# Designing a minibinder against a Flavobacteriaceae four-helix bundle

Nonpolar side chains and charges lie close together on the helical face of this four-helix bundle protein from Flavobacteriaceae. A binder has to cover exposed tyrosine, isoleucine, valine and leucine while accommodating acidic and basic neighbors that are costly to strip of water. All structures and binding outcomes described here were computed, and none was measured.

Target sequence: MTSAELEYRLIDFAVGCIKLTKTVVKSFAAEHMSGQLIRSSTSSALNYSESIGASSYRDYINKMQICLKELRESKTNLIIQSKSDFYEDNKATEYLIEEANELVKIFSKSIATSKQNNKKI

Starting minibinder, 81 residues: QAAISPSSSVARLRRLVEALLEAIRRFSGLSPEDKREFRRFVRYLTRRVDQIEENSDYSDKDKREARKMRKFLDEIEKLLQ

Modelled complex:
């Protein structure tokens, strides 16, 4: 998977999260968590894009780690929403949880691989 | 199957920009920190939109879409003030 393909996969994930919030129940908790979900999911795409243009290995790893943190935050938020009856139907939420989980695995592996390759220098 | 074409990337960015505008219009009471993070994201999207207009690999239709997206991004920026 190319860096461009992964960037747009993160964009699609953020779009999915934003669209999910259109159907959330009206409550303070739902509004707050929906705002946080939109922030964390969009921030993952932003930090990945910044990692592509990183000026050093250390900058690259830092941005990749922030991207991973935001994906984990998005996953946890989605799980909490799923368990809190925010939606009549959890199908969209469960789909996004699975995608977040796959993205977490991708970034965890990419960071580990990058650290191994840097040691070989 | 996962390959990204210029036209596919423009369509995906357009969906994101439109979704974000609609979401920002719905939410009230965004914290100052959330607004700062969304402004950083708007700057990212603006850079992507600028790249479409500057790159000869994109069609005239795609460049027109980029100009429309910039107008939406300007509105998002105003809402985040």

In the starting model, the binder's first helix ran along the target from Y8 to K22, and its second crossed target R39, T42 and L46 to reach E7. Each mutant was compared with the parent sequence, meaning the best design at that point. All mutations were in the binder.

## R48K

R48K ranked higher than the starting design and became the parent sequence. Arginine at this position in helix 2 had formed a salt bridge with target E7. Lysine kept the bridge and also lay against target Y8, although the binder's E22 and D34 lost polar contacts with target K22 and Q36. The slimmer cation may have fitted better between the acid and the ring.

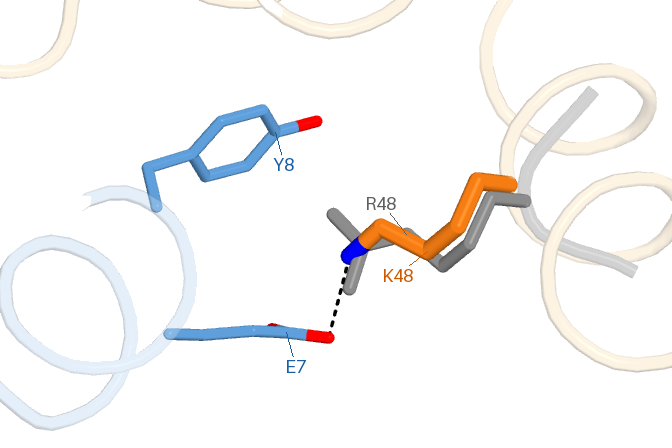
R48K beside target E7 and Y8, with the old side chain in gray, the new one in orange and target residues in blue. These views use one predicted model apiece and draw its polar contacts as dashes; the discussion ignores those that don't recur across predictions.

## I4V/R12S/F41V

The calculation did not distinguish I4V/R12S/F41V from the parent sequence. Valine in the N-terminal loop kept target E5 but lost A4 and Y8, while valine at 41 in helix 2 still reached target T42. In helix 1, S12 gave up arginine's hydrogen bond to the target Y8 backbone and replaced the salt bridge to target D12 with a hydrogen bond. Binder R15 now paired with that aspartate, perhaps compensating.

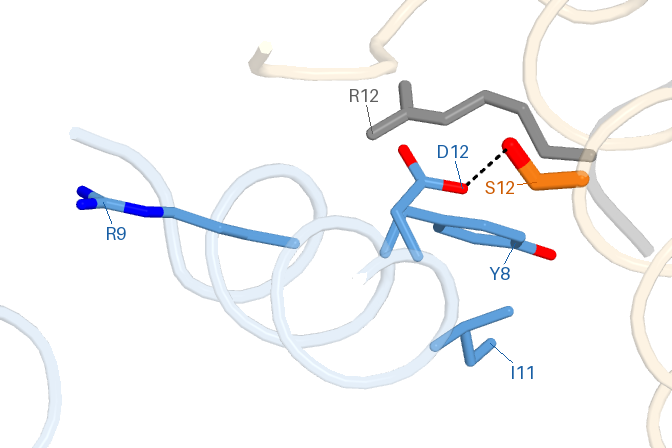
R12S with target Y8, R9, I11 and D12.

## A3G/I4V/R12S

A3G/I4V/R12S also ranked level with the parent sequence. Glycine largely withdrew from target E5, but this time V4 retained the loop's contacts with target A4, E5 and Y8. S12 again hydrogen-bonded to target D12, with binder R15 supplying a salt bridge. Arginine at 12 appeared dispensable when the acid had other partners.

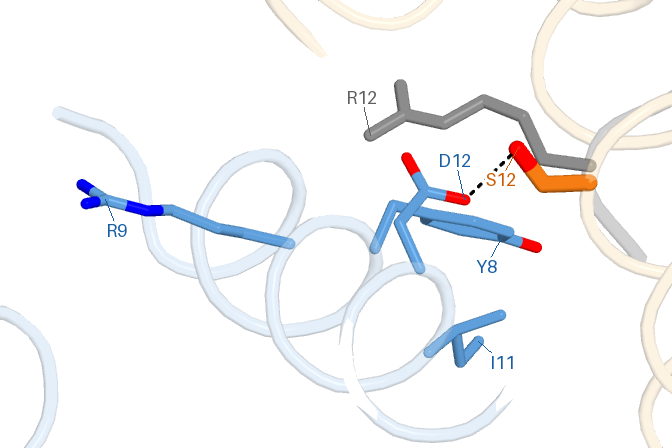
R12S near target Y8, I11 and D12.

## R12K

R12K left predicted affinity essentially unchanged. Lysine lost the hydrogen bond to the target Y8 backbone but still lay along the tyrosine and paired with target D12. A flexible chain ending in a positive charge seemed sufficient to replace arginine.

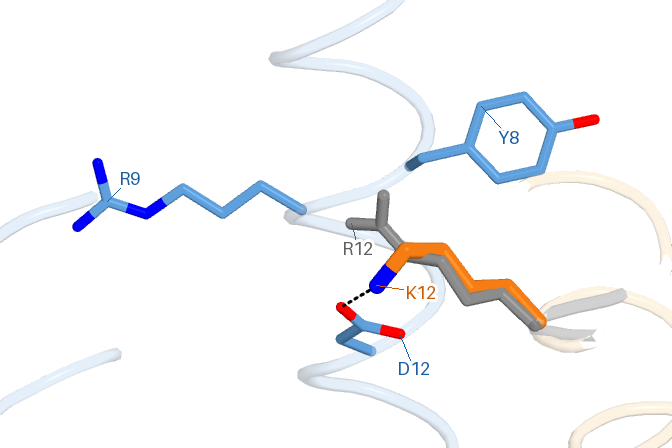
R12K beside target Y8, R9 and D12.

## Y44W

Y44W performed about as well as the parent sequence in silico. The helix 2 tyrosine had rested against target L46 and S49 and hydrogen-bonded to E7. Tryptophan kept L46, reached target I11 and hydrogen-bonded to S49 instead. The extra nonpolar contact may have offset the loss of E7.

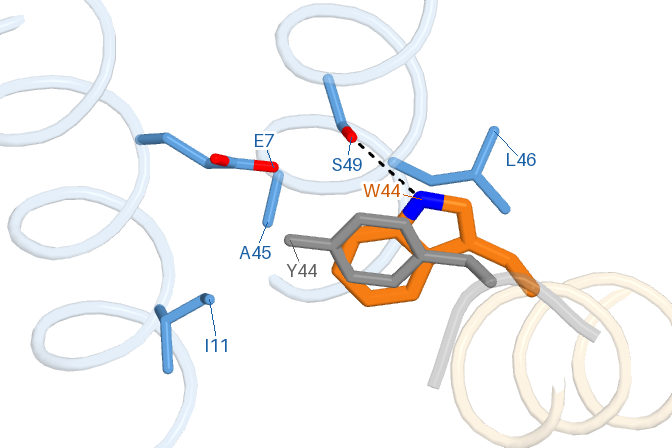
Y44W among target E7, I11, L46 and S49.

## F38Q

F38Q was neither favored nor disfavored. The phenylalanine in helix 2 had covered target I38 and R39, whereas glutamine left both and hydrogen-bonded to target T42. Binder L20 also gained contact with target I18, and binder E22 recovered its salt bridge to target K22. These gains may explain why the ring could be spared.

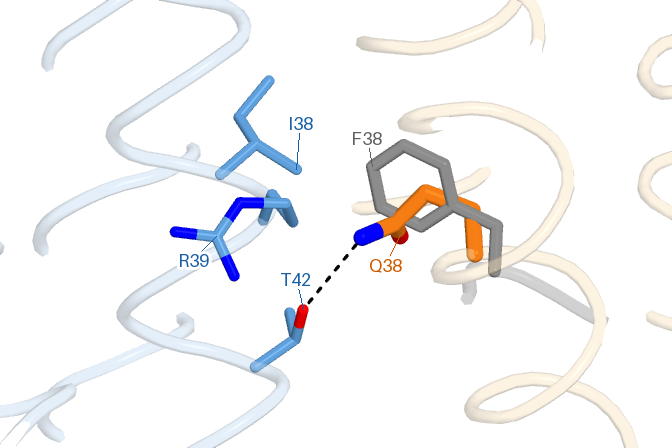
F38Q with target I38, R39 and T42.

## R12V/R15I/A23V

R12V/R15I/A23V ranked far lower than the parent sequence, which was retained. V12 touched target Y8 and I11 but offered nothing to the charge of D12. I15 and V23 made closer contact than their predecessors with target V15 and I38, respectively, while binder R26 slipped off target K22.

Unlike the serine mutants, this one had no R15 to pair with target D12, so the acid may have been left without a partner. Crowding at 23, or three β-branched residues with modest helix propensity in helix 1, could also have contributed. No mutation could be blamed individually.

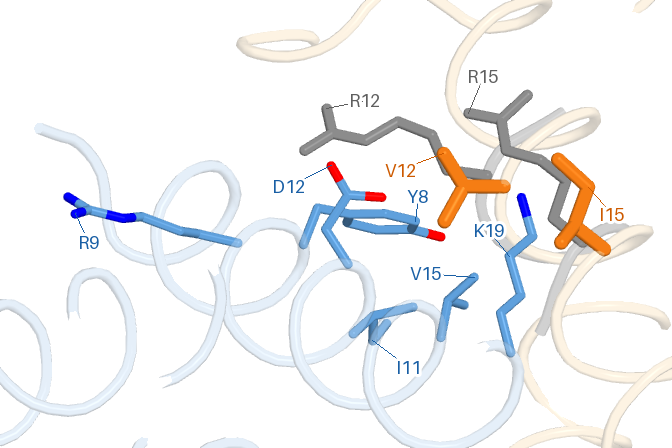
R12V and R15I facing target Y8, I11, D12, V15 and K19.

## L16A

L16A was expected to reduce affinity and was not carried forward. Leucine had extended from helix 1 onto target I11 and V15, which alanine scarcely reached. Farther along, binder R26 lost its hydrogen bond to target T21, and F27 lost target S34 and G35, despite some new contacts elsewhere. The leucine probably both buried nonpolar surface and helped to seat the helix.

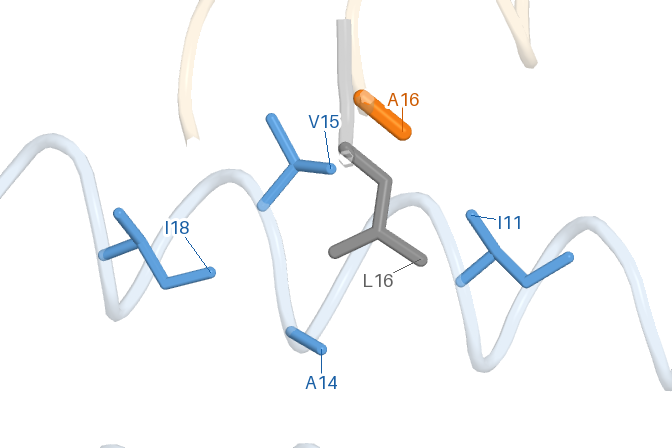
L16A opposite target I11, A14, V15 and I18.

## A2D/S9K/R15A

A2D/S9K/R15A outperformed the parent sequence in silico and replaced it. D2, in the N-terminal loop, only grazed target E5, and K9 in helix 1 lay against target Y8 as serine had. The clearest change was at 15, where arginine had brushed target V15 and K19 and alanine now sat against V15.

Removing a cation near target K19 may have relieved repulsion, and alanine suits a helix, but the three mutations were not separated. Binder K48 lost its contact with target Y8, as it had in every mutant since R48K, which weakened that contact as an explanation for the earlier gain.

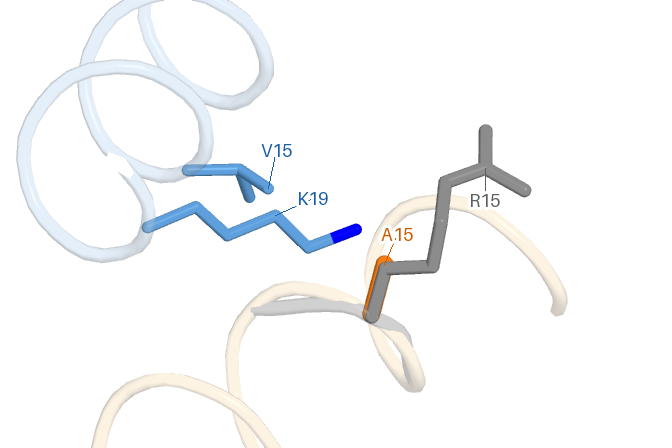
R15A beside target V15 and K19.

## S31A/Y44W/D60P

S31A/Y44W/D60P ranked alongside the new parent sequence. Neither position 31, in the loop after helix 1, nor position 60, in helix 3, made sustained contact with the target before or after mutation. W44 again exchanged the hydrogen bond to target E7 for one to S49 and added contact with I11.

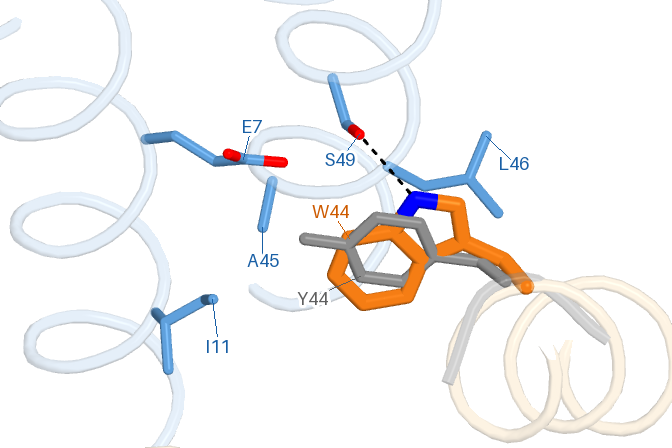
Y44W with target E7, I11, A45, L46 and S49.

## E37Q

The calculation was indifferent to E37Q. Glutamate in helix 2 had formed a salt bridge with target R39, and the neutral amide stayed against the arginine without it. An exposed ion pair competes with water, which may be why its loss made little difference.

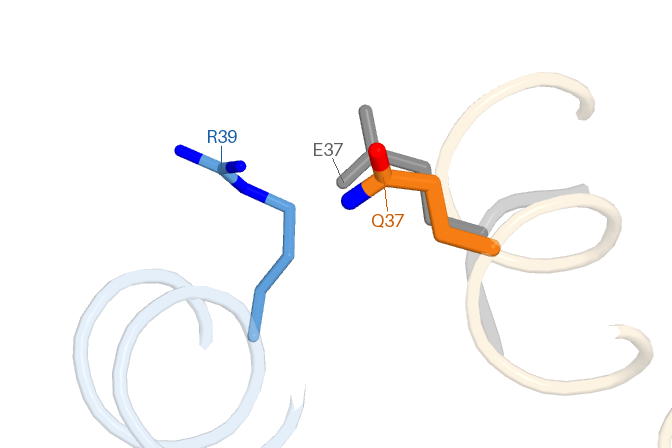
E37Q next to target R39.

## G29S

G29S had no appreciable effect on the ranking. The glycine, in the loop between the first two helices, had no lasting target contact, and serine only brushed target E31. The position seemed too peripheral for a small side chain to matter.

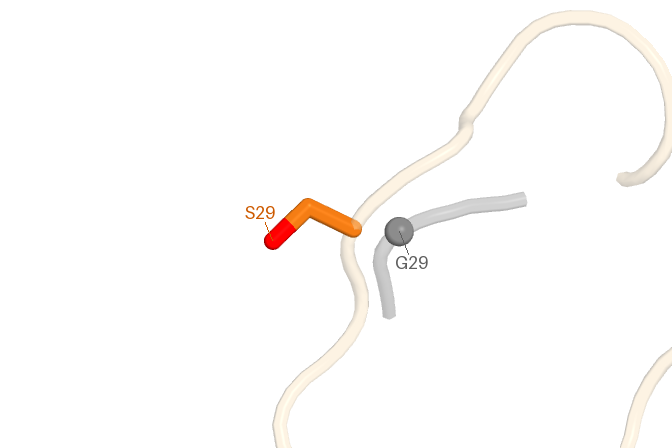
G29S, with no target residue close enough to be drawn.

## D2N/L13F/A23Y

D2N/L13F/A23Y was strongly disfavored by the calculation and was set aside. N2 lost the faint contact with target E5. In helix 1, F13 added target I11 to leucine's contact with Y8, and Y23 pressed against target I38, which alanine had hardly reached. Meanwhile, binder F27 lost target S34 and I38, and binder A15 lost target V15.

The larger rings may have displaced their neighbors. Both mutants that enlarged A23 fared much worse, suggesting limited room there, although each carried other mutations.

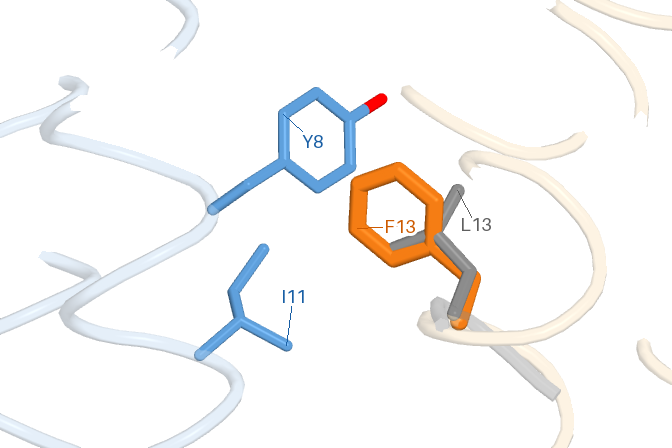
L13F beside target Y8 and I11.

## Y44W

Y44W alone, now in the A2D/S9K/R15A/R48K background, again gave no predicted advantage. The indole contacted target I11 and L46 and hydrogen-bonded to S49, giving up tyrosine's bond to E7. Either aromatic residue appeared to suit this patch, each with its own polar partner.

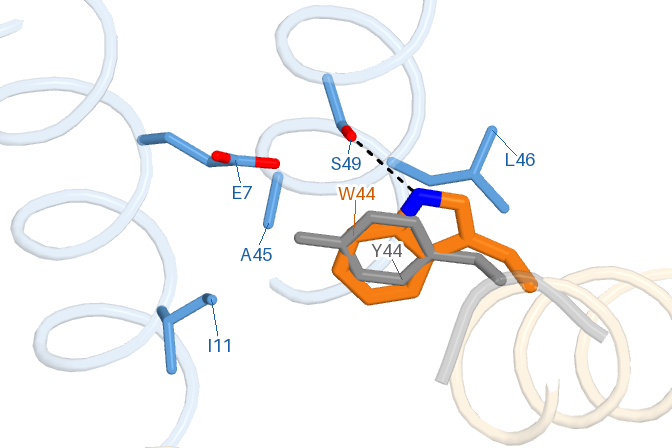
Y44W against target E7, I11, L46 and S49.

## R40K

R40K ranked about the same as the parent sequence. The helix 2 arginine had lain across target L46 and paired with E50, while also sitting near the positive charge of target K63. Lysine kept only a glancing contact with L46. Lost attraction and relieved repulsion may have roughly cancelled.

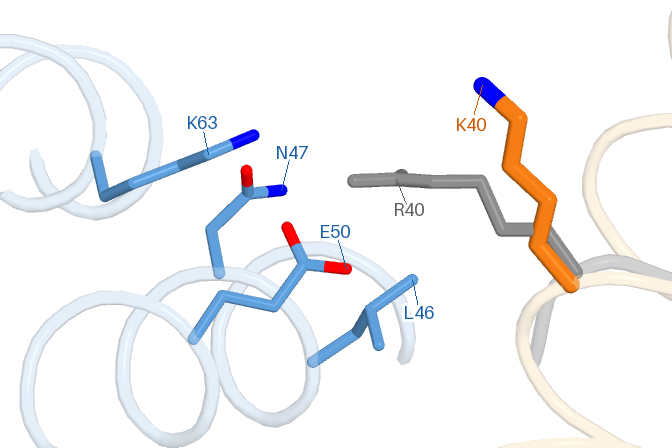
R40K near target L46, N47, E50 and K63.

## S28H/G29S/Y44W

S28H/G29S/Y44W neither outperformed nor underperformed in silico. Loop positions 28 and 29 remained clear of the target, and W44 made its familiar switch from target E7 to I11 and a hydrogen bond with S49. The result matched that of Y44W alone.

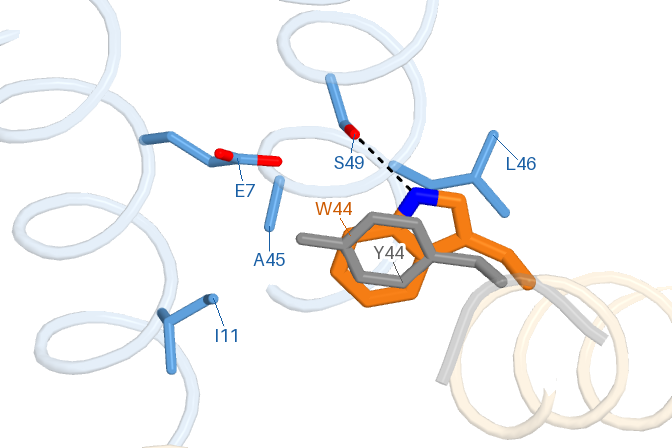
Y44W surrounded by target E7, I11, A45, L46 and S49.

## D34Q

D34Q was not expected to alter affinity appreciably. Aspartate near the start of helix 2 had hydrogen-bonded to target Q36, and glutamine found no steady partner. That bond had also disappeared when R48K ranked higher, consistent with a minor role.

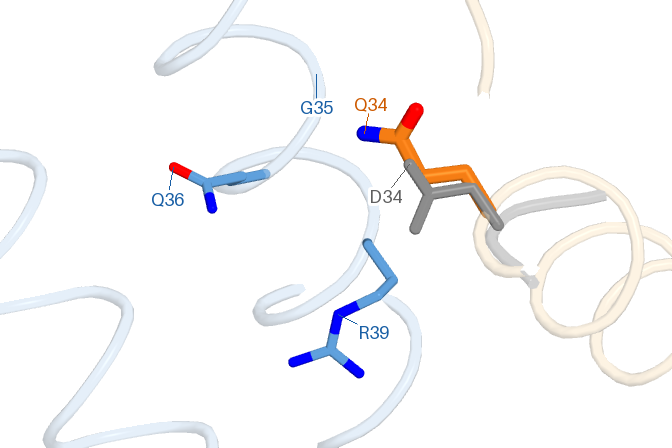
D34Q near target G35, Q36 and R39.

## R12K/E22D/F38L

R12K/E22D/F38L came out even with the parent sequence. K12 preserved the contact with target Y8 and the salt bridge to D12. The shorter D22 in helix 1 hardly reached target K22, and L38 in helix 2 kept target I38 but lost R39. These reduced contacts were tolerated together.

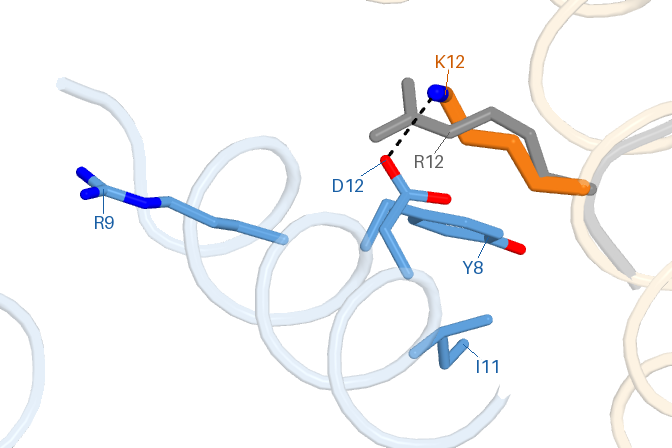
R12K with target Y8, R9, I11 and D12.

## The final design

The best design carried A2D/S9K/R15A/R48K. It ranked far higher than the starting minibinder, and its interface was predicted with confidence.

Final sequence: QDAISPSSKVARLRALVEALLEAIRRFSGLSPEDKREFRRFVRYLTRKVDQIEENSDYSDKDKREARKMRKFLDEIEKLLQ

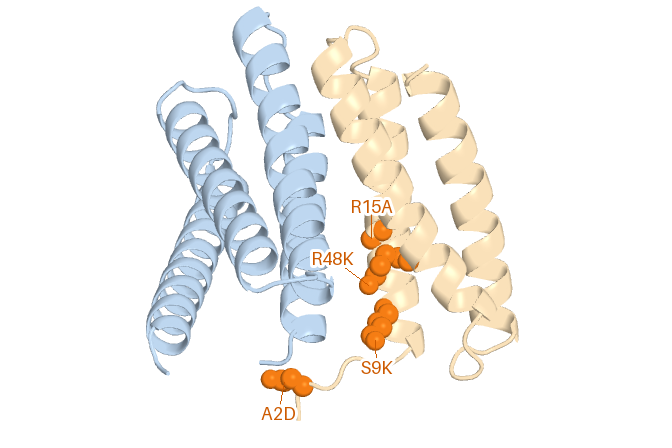
The final complex, with the target in pale blue, the binder in pale orange and side chains that differ from the start as orange spheres.

## What this target wants from a binder

The predictions favored a close nonpolar fit along helix 1. Binder L16 on target I11 and V15 had the most direct support, since shortening it alone lowered the ranking. Around it, binder I4, K9, R12 and L13 gathered on target Y8, and A15 and A19 met target V15 and I18. Binder R26 hydrogen-bonded to target T21, and F27 covered target E31, S34 and I38, although neither was mutated. Position 12 accepted arginine, lysine or, with R15 present, serine, each leaving target D12 a polar partner.

On helix 2, the calculation favored lysine over arginine at 48, opposite target E7, and accepted tyrosine or tryptophan at 44, over target L46 and S49. Positions 38 and 41 contributed contacts but tolerated smaller residues, while the polar contacts of 34, 37 and 40 could each be given up.

The predictions argued against truncating L16 and, less certainly because those mutations came in groups, against enlarging A23, adding bulk at 13 or surrounding target D12 with nonpolar side chains. They favored small residues where the helices approached closely, enough reach to cover the target's exposed aliphatic residues, and partners for its acids.